Changing a nanobody against a Gcp-like domain-containing protein

The target is a Gcp-like domain-containing protein from the Parcubacteria group.

Target sequence: MYLVIDVTTENPQLILYQSKKMIATYSWSGISDLSEKLLVEIDKFLAVNKIKLADVKKFRAKTNPRFMMTSNIVKTTVSILKWANG

Starting nanobody, numbered sequentially along the chain: QVQLQESGGGLEQPGGSLRLSCATSGVLVIDSDVGWYRQAPGKQRELVATFLKSGRLEYADFVEGRFTISRDNAKNTVYLQMNGLRPEDTAVYYCHATVYLDGGSSDVTYWGQGTQVTVSS

Here is the predicted structure of the unmutated complex.
Amino acid sequence: MYLVIDVTTENPQLILYQSKKMIATYSWSGISDLSEKLLVEIDKFLAVNKIKLADVKKFRAKTNPRFMMTSNIVKTTVSILKWANG
Amino acid sequence: QVQLQESGGGLEQPGGSLRLSCATSGVLVIDSDVGWYRQAPGKQRELVATFLKSGRLEYADFVEGRFTISRDNAKNTVYLQMNGLRPEDTAVYYCHATVYLDGGSSDVTYWGQGTQVTVSS
Repeated sequence: MYLVIDVTTENPQLILYQSKKMIATYSWSGISDLSEKLLVEIDKFLAVNKIKLADVKKFRAKTNPRFMMTSNIVKTTVSILKWANG
Repeated sequence: QVQLQESGGGLEQPGGSLRLSCATSGVLVIDSDVGWYRQAPGKQRELVATFLKSGRLEYADFVEGRFTISRDNAKNTVYLQMNGLRPEDTAVYYCHATVYLDGGSSDVTYWGQGTQVTVSS
């Protein structure tokens, strides 16, 4: 499985792929606290799908240069998740 | 584990009909917004029809009354009756189910694998 964190628009979403097929997407309203909430929202999404972080083998950020702060938050979060999976 | 399994796609003539089905498990269709998206090659996935949890039906403008969405709660299944098919309806049709979390402040959407609909020119 791998997870895409998509912040190319003002509505952040998480996209879960299995065998190159999109199986679930997750969205939430409001981006004001993204730096504080992104990891929490990722954890909720994985839990709802009964997926452990260790089961996610790849992480990818989809970013938009027009939203620089949001893009930096997502790139940092991806780095943390890759380190947590070792 | 949530699973959505589409069926009923195929090859049709212009003006023909197809009925798509989406057998759903792991979530109840009555508790969800359920419906259909489609994706033609090289295009973005676009909404076709939604049967809202509230019971309200929504259709994309391009449907123009030709498609009807329905839901069978006992079978946990969603249908799309497609009439008056046109070549531009050619696409992969994906069933979806959306469940709202945190009092509606977030949502998760589950996707099927897709069923191909091809309308000859």

All structures and binding effects here are computed predictions, not measurements.

1. In the binder's CDR3 loop, S105 and D107 form backbone hydrogen bonds with target S29 and S27. S106 rests against target Y26 and W28, and V108 against target Y26. Is S105Q+S106N+D107S+V108K predicted to raise binding? Result: No, it lowers it sharply, and the starting design stays. The mutant has no reliable pose. The old backbone bonds suggest that CDR3 pairs with a target strand, an arrangement these changes may disturb.

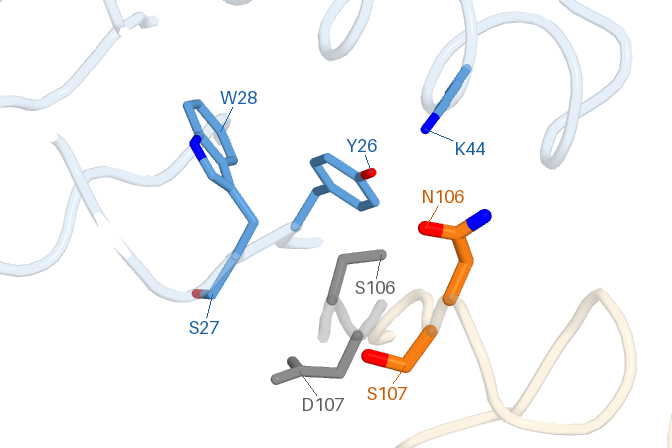
S106N+D107S overlaid on the earlier pose near target Y26, S27, W28 and K44, with old side chains gray, new ones orange and target residues blue. The close-ups each come from a single predicted structure, whose polar contacts are dashed; some don't hold up in repeat predictions, and the text doesn't count them.

2. CDR3 residue D102 forms a salt bridge with target K44 but lies near the like-charged target E41, while S105 bonds to target S29. Does D102W+S105R strengthen the modelled hold on the target? Result: Yes, and both changes carry forward. W102 lies against target Y26, K44 and V48, R105 gains further hydrogen bonding to target S29, and binder L101 now reaches target V48. Nonpolar contact and relief of charge repulsion may outweigh the lost salt bridge, though either change could supply the gain.

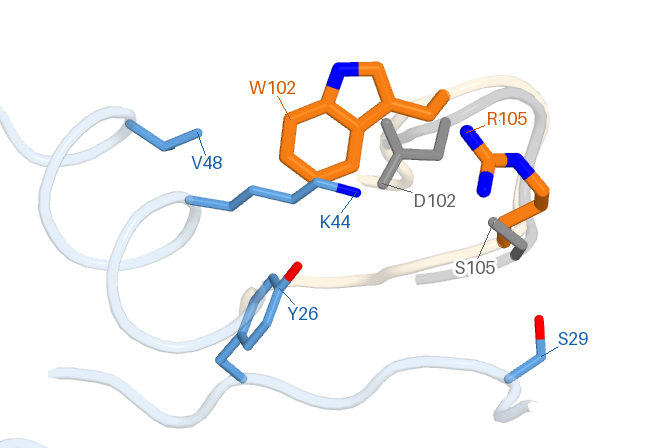
D102W+S105R with target Y26, S29, K44 and V48.

3. Binder R105, D107 and T109 pair with the backbone of target S29, S27 and T25. Binder Y110, also in CDR3, touches target A24 and hydrogen-bonds to target N49. Is the R105K+D107W+T109F+Y110M mutant predicted to bind more tightly than the best design so far? Result: No, far less tightly, and it is dropped. Its placement is uncertain. Methionine cannot replace tyrosine's hydroxyl, and two new aromatics may crowd the paired strands.

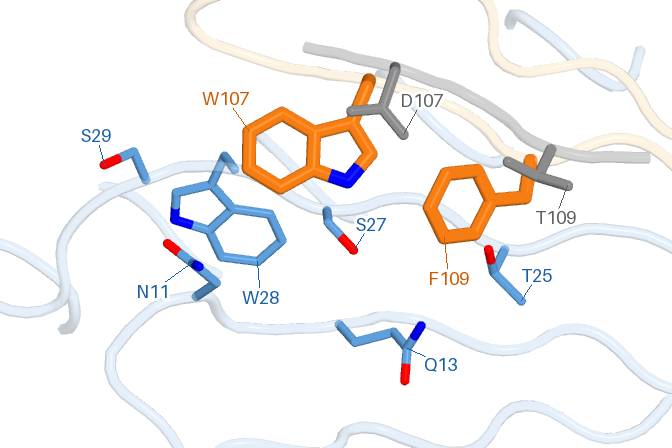
D107W+T109F with target T25, S27, W28 and S29.

4. Binder S106 hydrogen-bonds to target Y26 and nestles against it and target W28, while binder Y110 bonds to target N49. Would S106R+Y110F hurt the predicted grip? Result: Yes, severely, so neither change is kept. No dependable pose emerges. Both changes remove a hydroxyl, and arginine may be too long for the space serine occupies.

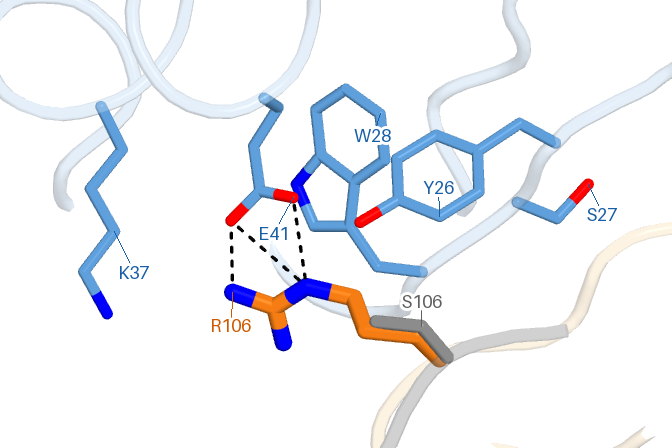
S106R with target Y26, W28, K37 and E41.

5. In CDR3, L101 contacts target V48, T109 pairs with target T25, and Y110 meets target A24 and N49. Say whether L101A+T109V+Y110H raises predicted binding. Result: It doesn't; binding falls steeply and the mutant is discarded. With no trustworthy pose, one can only infer that the smaller residues at 101 and 110 cover too little of the target helix carrying V48 and N49.

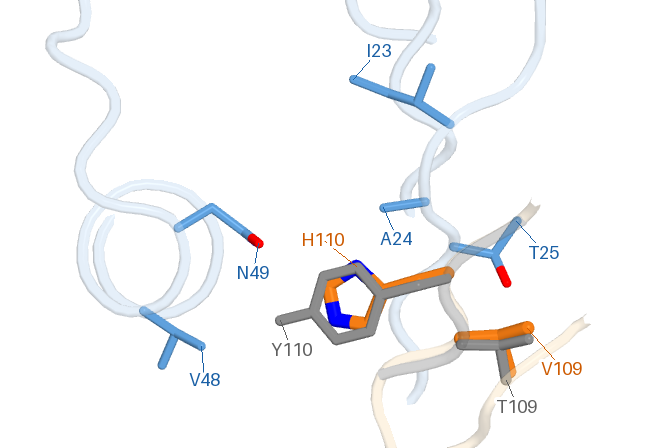
T109V+Y110H overlaid on the earlier pose near target A24, T25, V48 and N49.

6. Binder V108 sits against target Y26 and F45, with binder L101 on target V48 and binder T109 paired to target T25. Does L101E+V108I+T109S strengthen the computed hold? Result: No, it becomes much weaker, and the best design so far stands. The pose is unresolved. Two changes are conservative, so a charge beside nonpolar target V48 is a plausible culprit, though it is not tested alone.

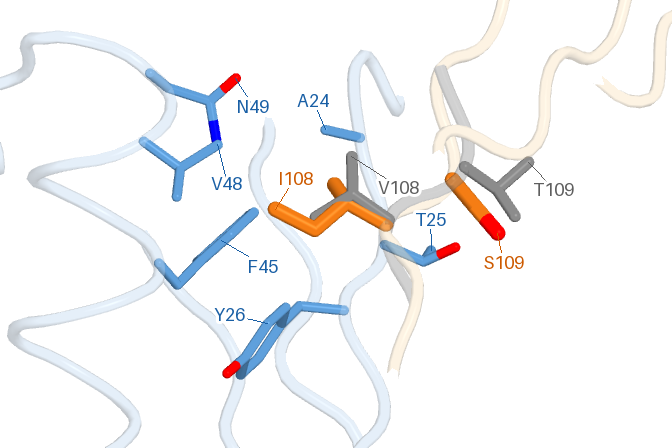
V108I+T109S overlaid on the earlier pose near target T25, Y26, F45 and V48.

7. Binder S106 lies against target Y26 and W28, and binder D107 shares backbone bonding with target S27. Should the S106L+D107L mutant bind more tightly than the best design so far? Result: No, it is predicted to bind far less tightly and is set aside. It finds no convincing position. Leucine might seem suited to aromatic neighbors, but at 106 it adds bulk and cannot offer serine's side-chain hydrogen bonding.

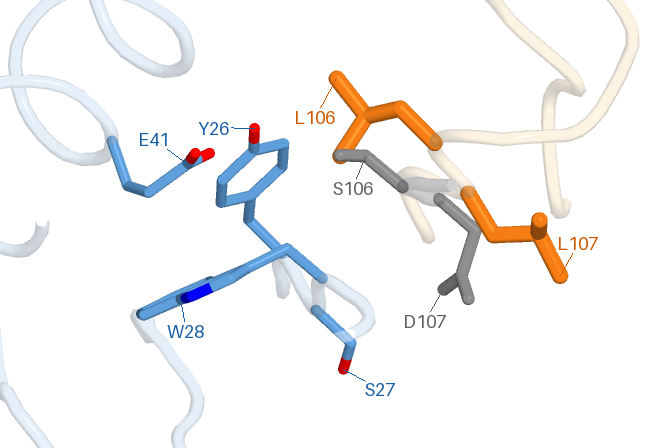
S106L+D107L overlaid on the earlier pose near target Y26, S27, W28 and E41.

8. I30, in the binder's CDR1, has no lasting target contact, whereas binder W102 covers target Y26, K44 and V48. Would I30R+W102D hurt the modelled grip? Result: Yes, it would weaken it, and the changes are not kept. R30 makes no stable contact either. D102 regains the salt bridge to target K44 and the repulsion from target E41, and binder L101 leaves target V48. Lost nonpolar contact probably explains the decline.

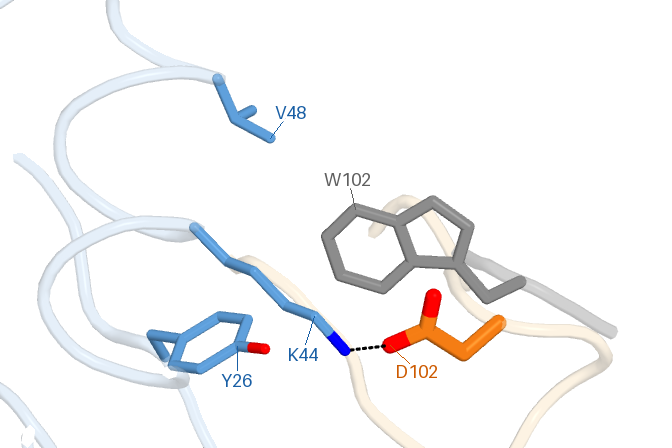
W102D with target Y26, K44 and V48.

9. Binder S106 and V108 flank target Y26, also touching target W28 and F45 respectively, while binder D107 and T109 pair with target S27 and T25. Say whether S106P+D107R+V108A+T109D raises computed binding. Result: It doesn't; it lowers it greatly, and the mutant is dropped. No credible pose remains. Proline, alanine and aspartate generally favor strands less than the residues they replace, which may undermine the pairing.

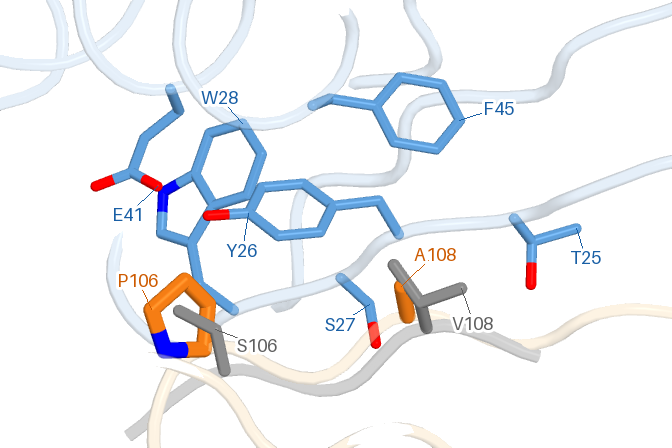
S106P+V108A with target Y26, S27, W28 and F45.

10. Binder S106, V108 and Y110 together contact target A24, Y26, W28, F45 and N49. Does S106T+V108I+Y110G strengthen the predicted hold? Result: No, it gets far weaker, and nothing carries forward. The binder cannot be placed reliably. Glycine removes the whole side chain that reached target N49, a likely cost, although the extra methyl groups at 106 and 108 may also fit poorly.

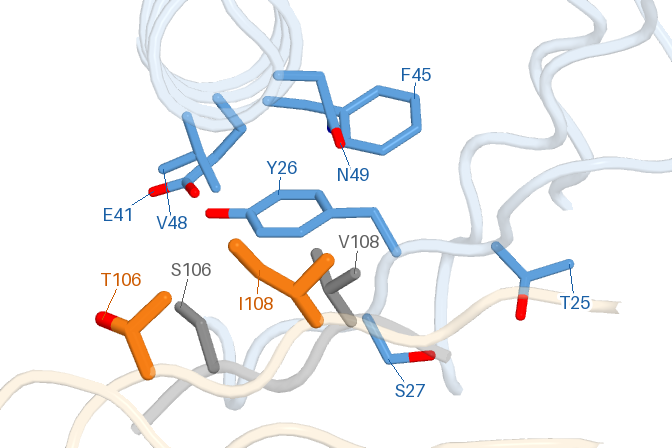
S106T+V108I overlaid on the earlier pose near target Y26, S27, F45 and V48.

11. CDR3 residue Y100 has no persistent target contact, and binder W102 rests on target Y26, K44 and V48. Is the Y100D+W102D mutant expected to bind more tightly than the best design so far? Result: No, less tightly, so it is discarded. D100 makes no lasting contact, and D102 again sits by target K44 and E41. Binder L101 shifts from target V48 to Y26, and framework W111 gains a hydrogen bond to target T25. However, binder V108 loses target Y26, and binder Y110 loses its bond to target N49. The resemblance to mutant 8 suggests that removing W102 is costly in this setting.

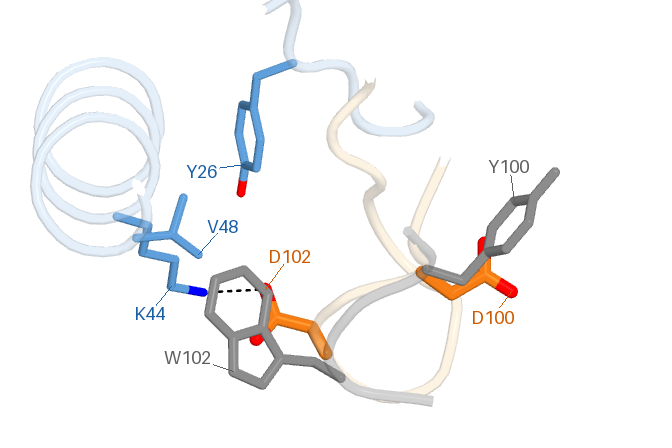
Y100D+W102D with target Y26, K44 and V48.

12. Binder L101 touches target V48, and binder R105, S106 and D107 hydrogen-bond to target S29, Y26 and S27 respectively. Would L101N+R105K+S106T+D107E hurt the computed grip? Result: Yes, badly, and the mutant is dropped. No clear pose shows why. Polar asparagine may suit target V48 poorly, but the three conservative changes cannot be excused.

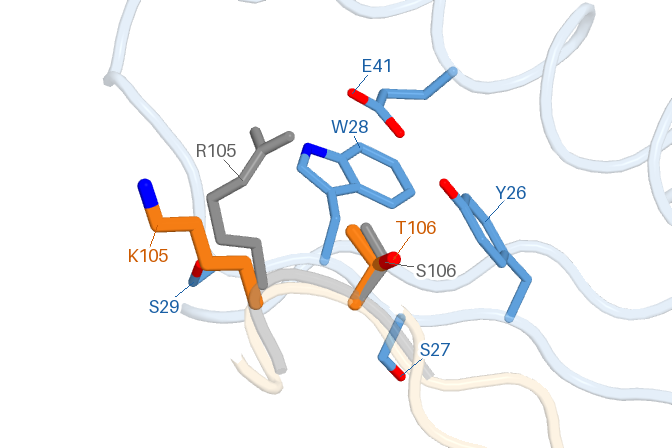
R105K+S106T overlaid on the earlier pose near target Y26, W28 and S29.

13. Binder R105, D107 and T109 bond to the backbone of target S29, S27 and T25. Say whether R105I+D107Q+T109R raises modelled binding. Result: It doesn't; binding drops sharply, and the best design so far stays. The pose is uncertain. All three new residues can still form backbone bonds, so the old contacts do not readily explain the loss.

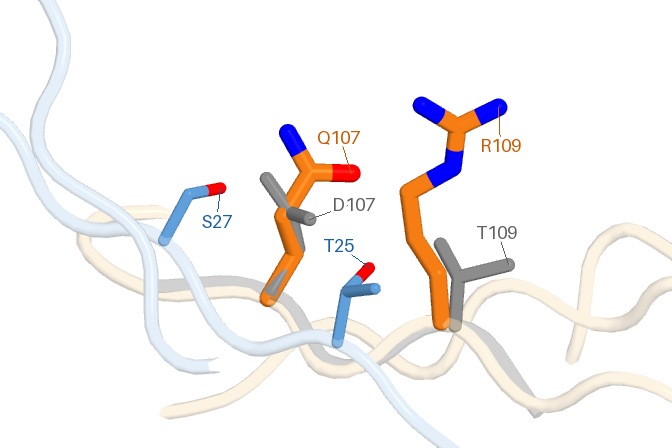
D107Q+T109R with target T25 and S27.

14. Binder S106 and V108 lie against target Y26 and its neighbors W28 and F45, while binder D107 and T109 pair with target S27 and T25. Does S106W+D107I+V108S+T109L strengthen the predicted hold? Result: No, it is much weaker, and the changes are discarded. No pose is well supported. Tryptophan may overfill the space at 106, while serine at 108 gives up nonpolar contact.

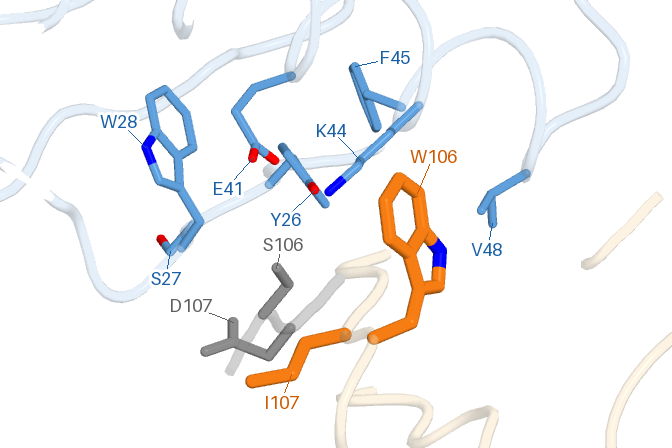
S106W+D107I overlaid on the earlier pose near target Y26, S27, W28 and E41.

15. Binder I30 has no lasting target contact, binder W102 covers target Y26, K44 and V48, and binder Y110 meets target A24 and N49. Is the I30R+W102D+Y110W mutant predicted to bind more tightly than the best design so far? Result: Yes, and all three changes carry forward. W110 trades target A24 for V48 while still hydrogen-bonding to target N49. D102 returns to target K44 and E41, R30 has no stable contact, and binder L101 and V108 lose target V48 and Y26 respectively. Only Y110W separates this from mutant 8, so it earns the credit. Its larger ring probably supplies nonpolar cover while retaining a hydrogen-bond donor.

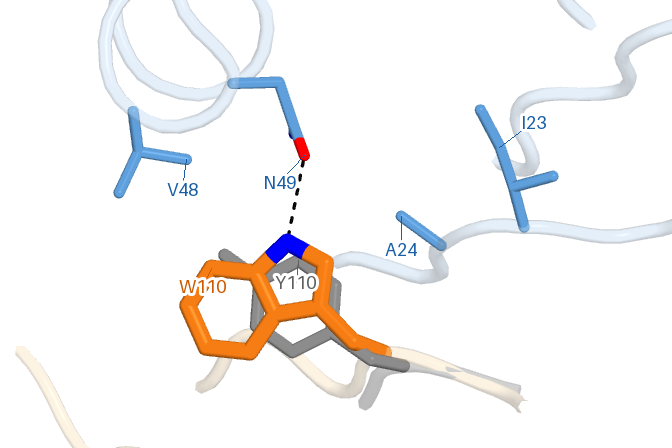
Y110W with target I23, A24, V48 and N49.

16. V34 in CDR1 and S54 and L57 in CDR2 make no sustained target contact, while binder D107 pairs with target S27. Would V34A+S54T+L57I+D107S hurt the predicted grip? Result: No, it would improve it, and all four changes are kept. S107 preserves the backbone pairing, the other three still lack stable contacts, and binder V108 gains target V48. The contacts do not reveal which change helps. D107S also appears in mutant 1, so its effect there is probably masked by the accompanying changes or depends on the background.

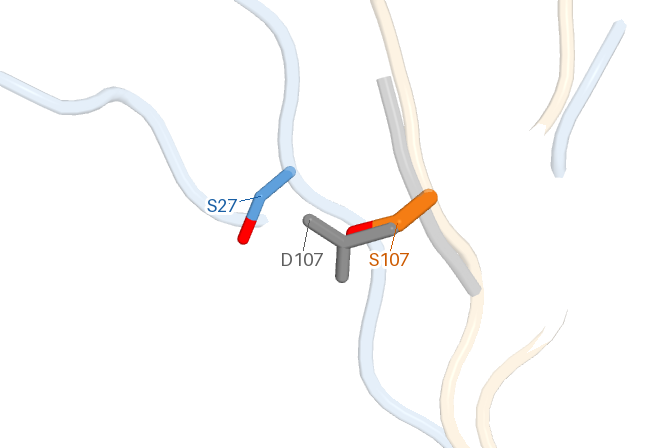
D107S with target S27.

Mutant 16 is the best design overall, predicted to bind far better than the start, with a moderately confident interface. It carries I30R+V34A+S54T+L57I+S105R+D107S+Y110W.

Final sequence: QVQLQESGGGLEQPGGSLRLSCATSGVLVRDSDAGWYRQAPGKQRELVATFLKTGRIEYADFVEGRFTISRDNAKNTVYLQMNGLRPEDTAVYYCHATVYLDGGRSSVTWWGQGTQVTVSS

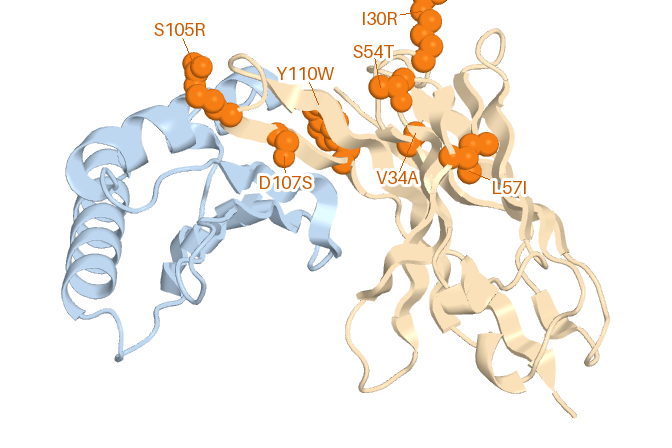
The final complex, with the target pale blue, the binder pale orange and side chains that differ from the start as orange spheres.

The predictions favor a binder that runs along the target strand, with R105, S107, T109 and W111 forming backbone bonds to target S29, S27, T25 and I23. Binder W111 also covers target M22, I23 and A24, and framework Q113 touches target K21. The preferred side chains are a small serine at 106 against target Y26 and W28, a compact nonpolar valine at 108 against target F45 and V48, and tryptophan at 110, covering target V48 and bonding to target N49. At 102, tryptophan appears preferable alongside binder Y110, but aspartate's salt bridge to target K44 is compatible with the best design.

The predictions argue against changing several residues from 105 to 110 at once. Every mutant that replaces binder L101, S106, V108 or T109 fares far worse, although none of these changes is tested alone, so no single position is shown to be indispensable.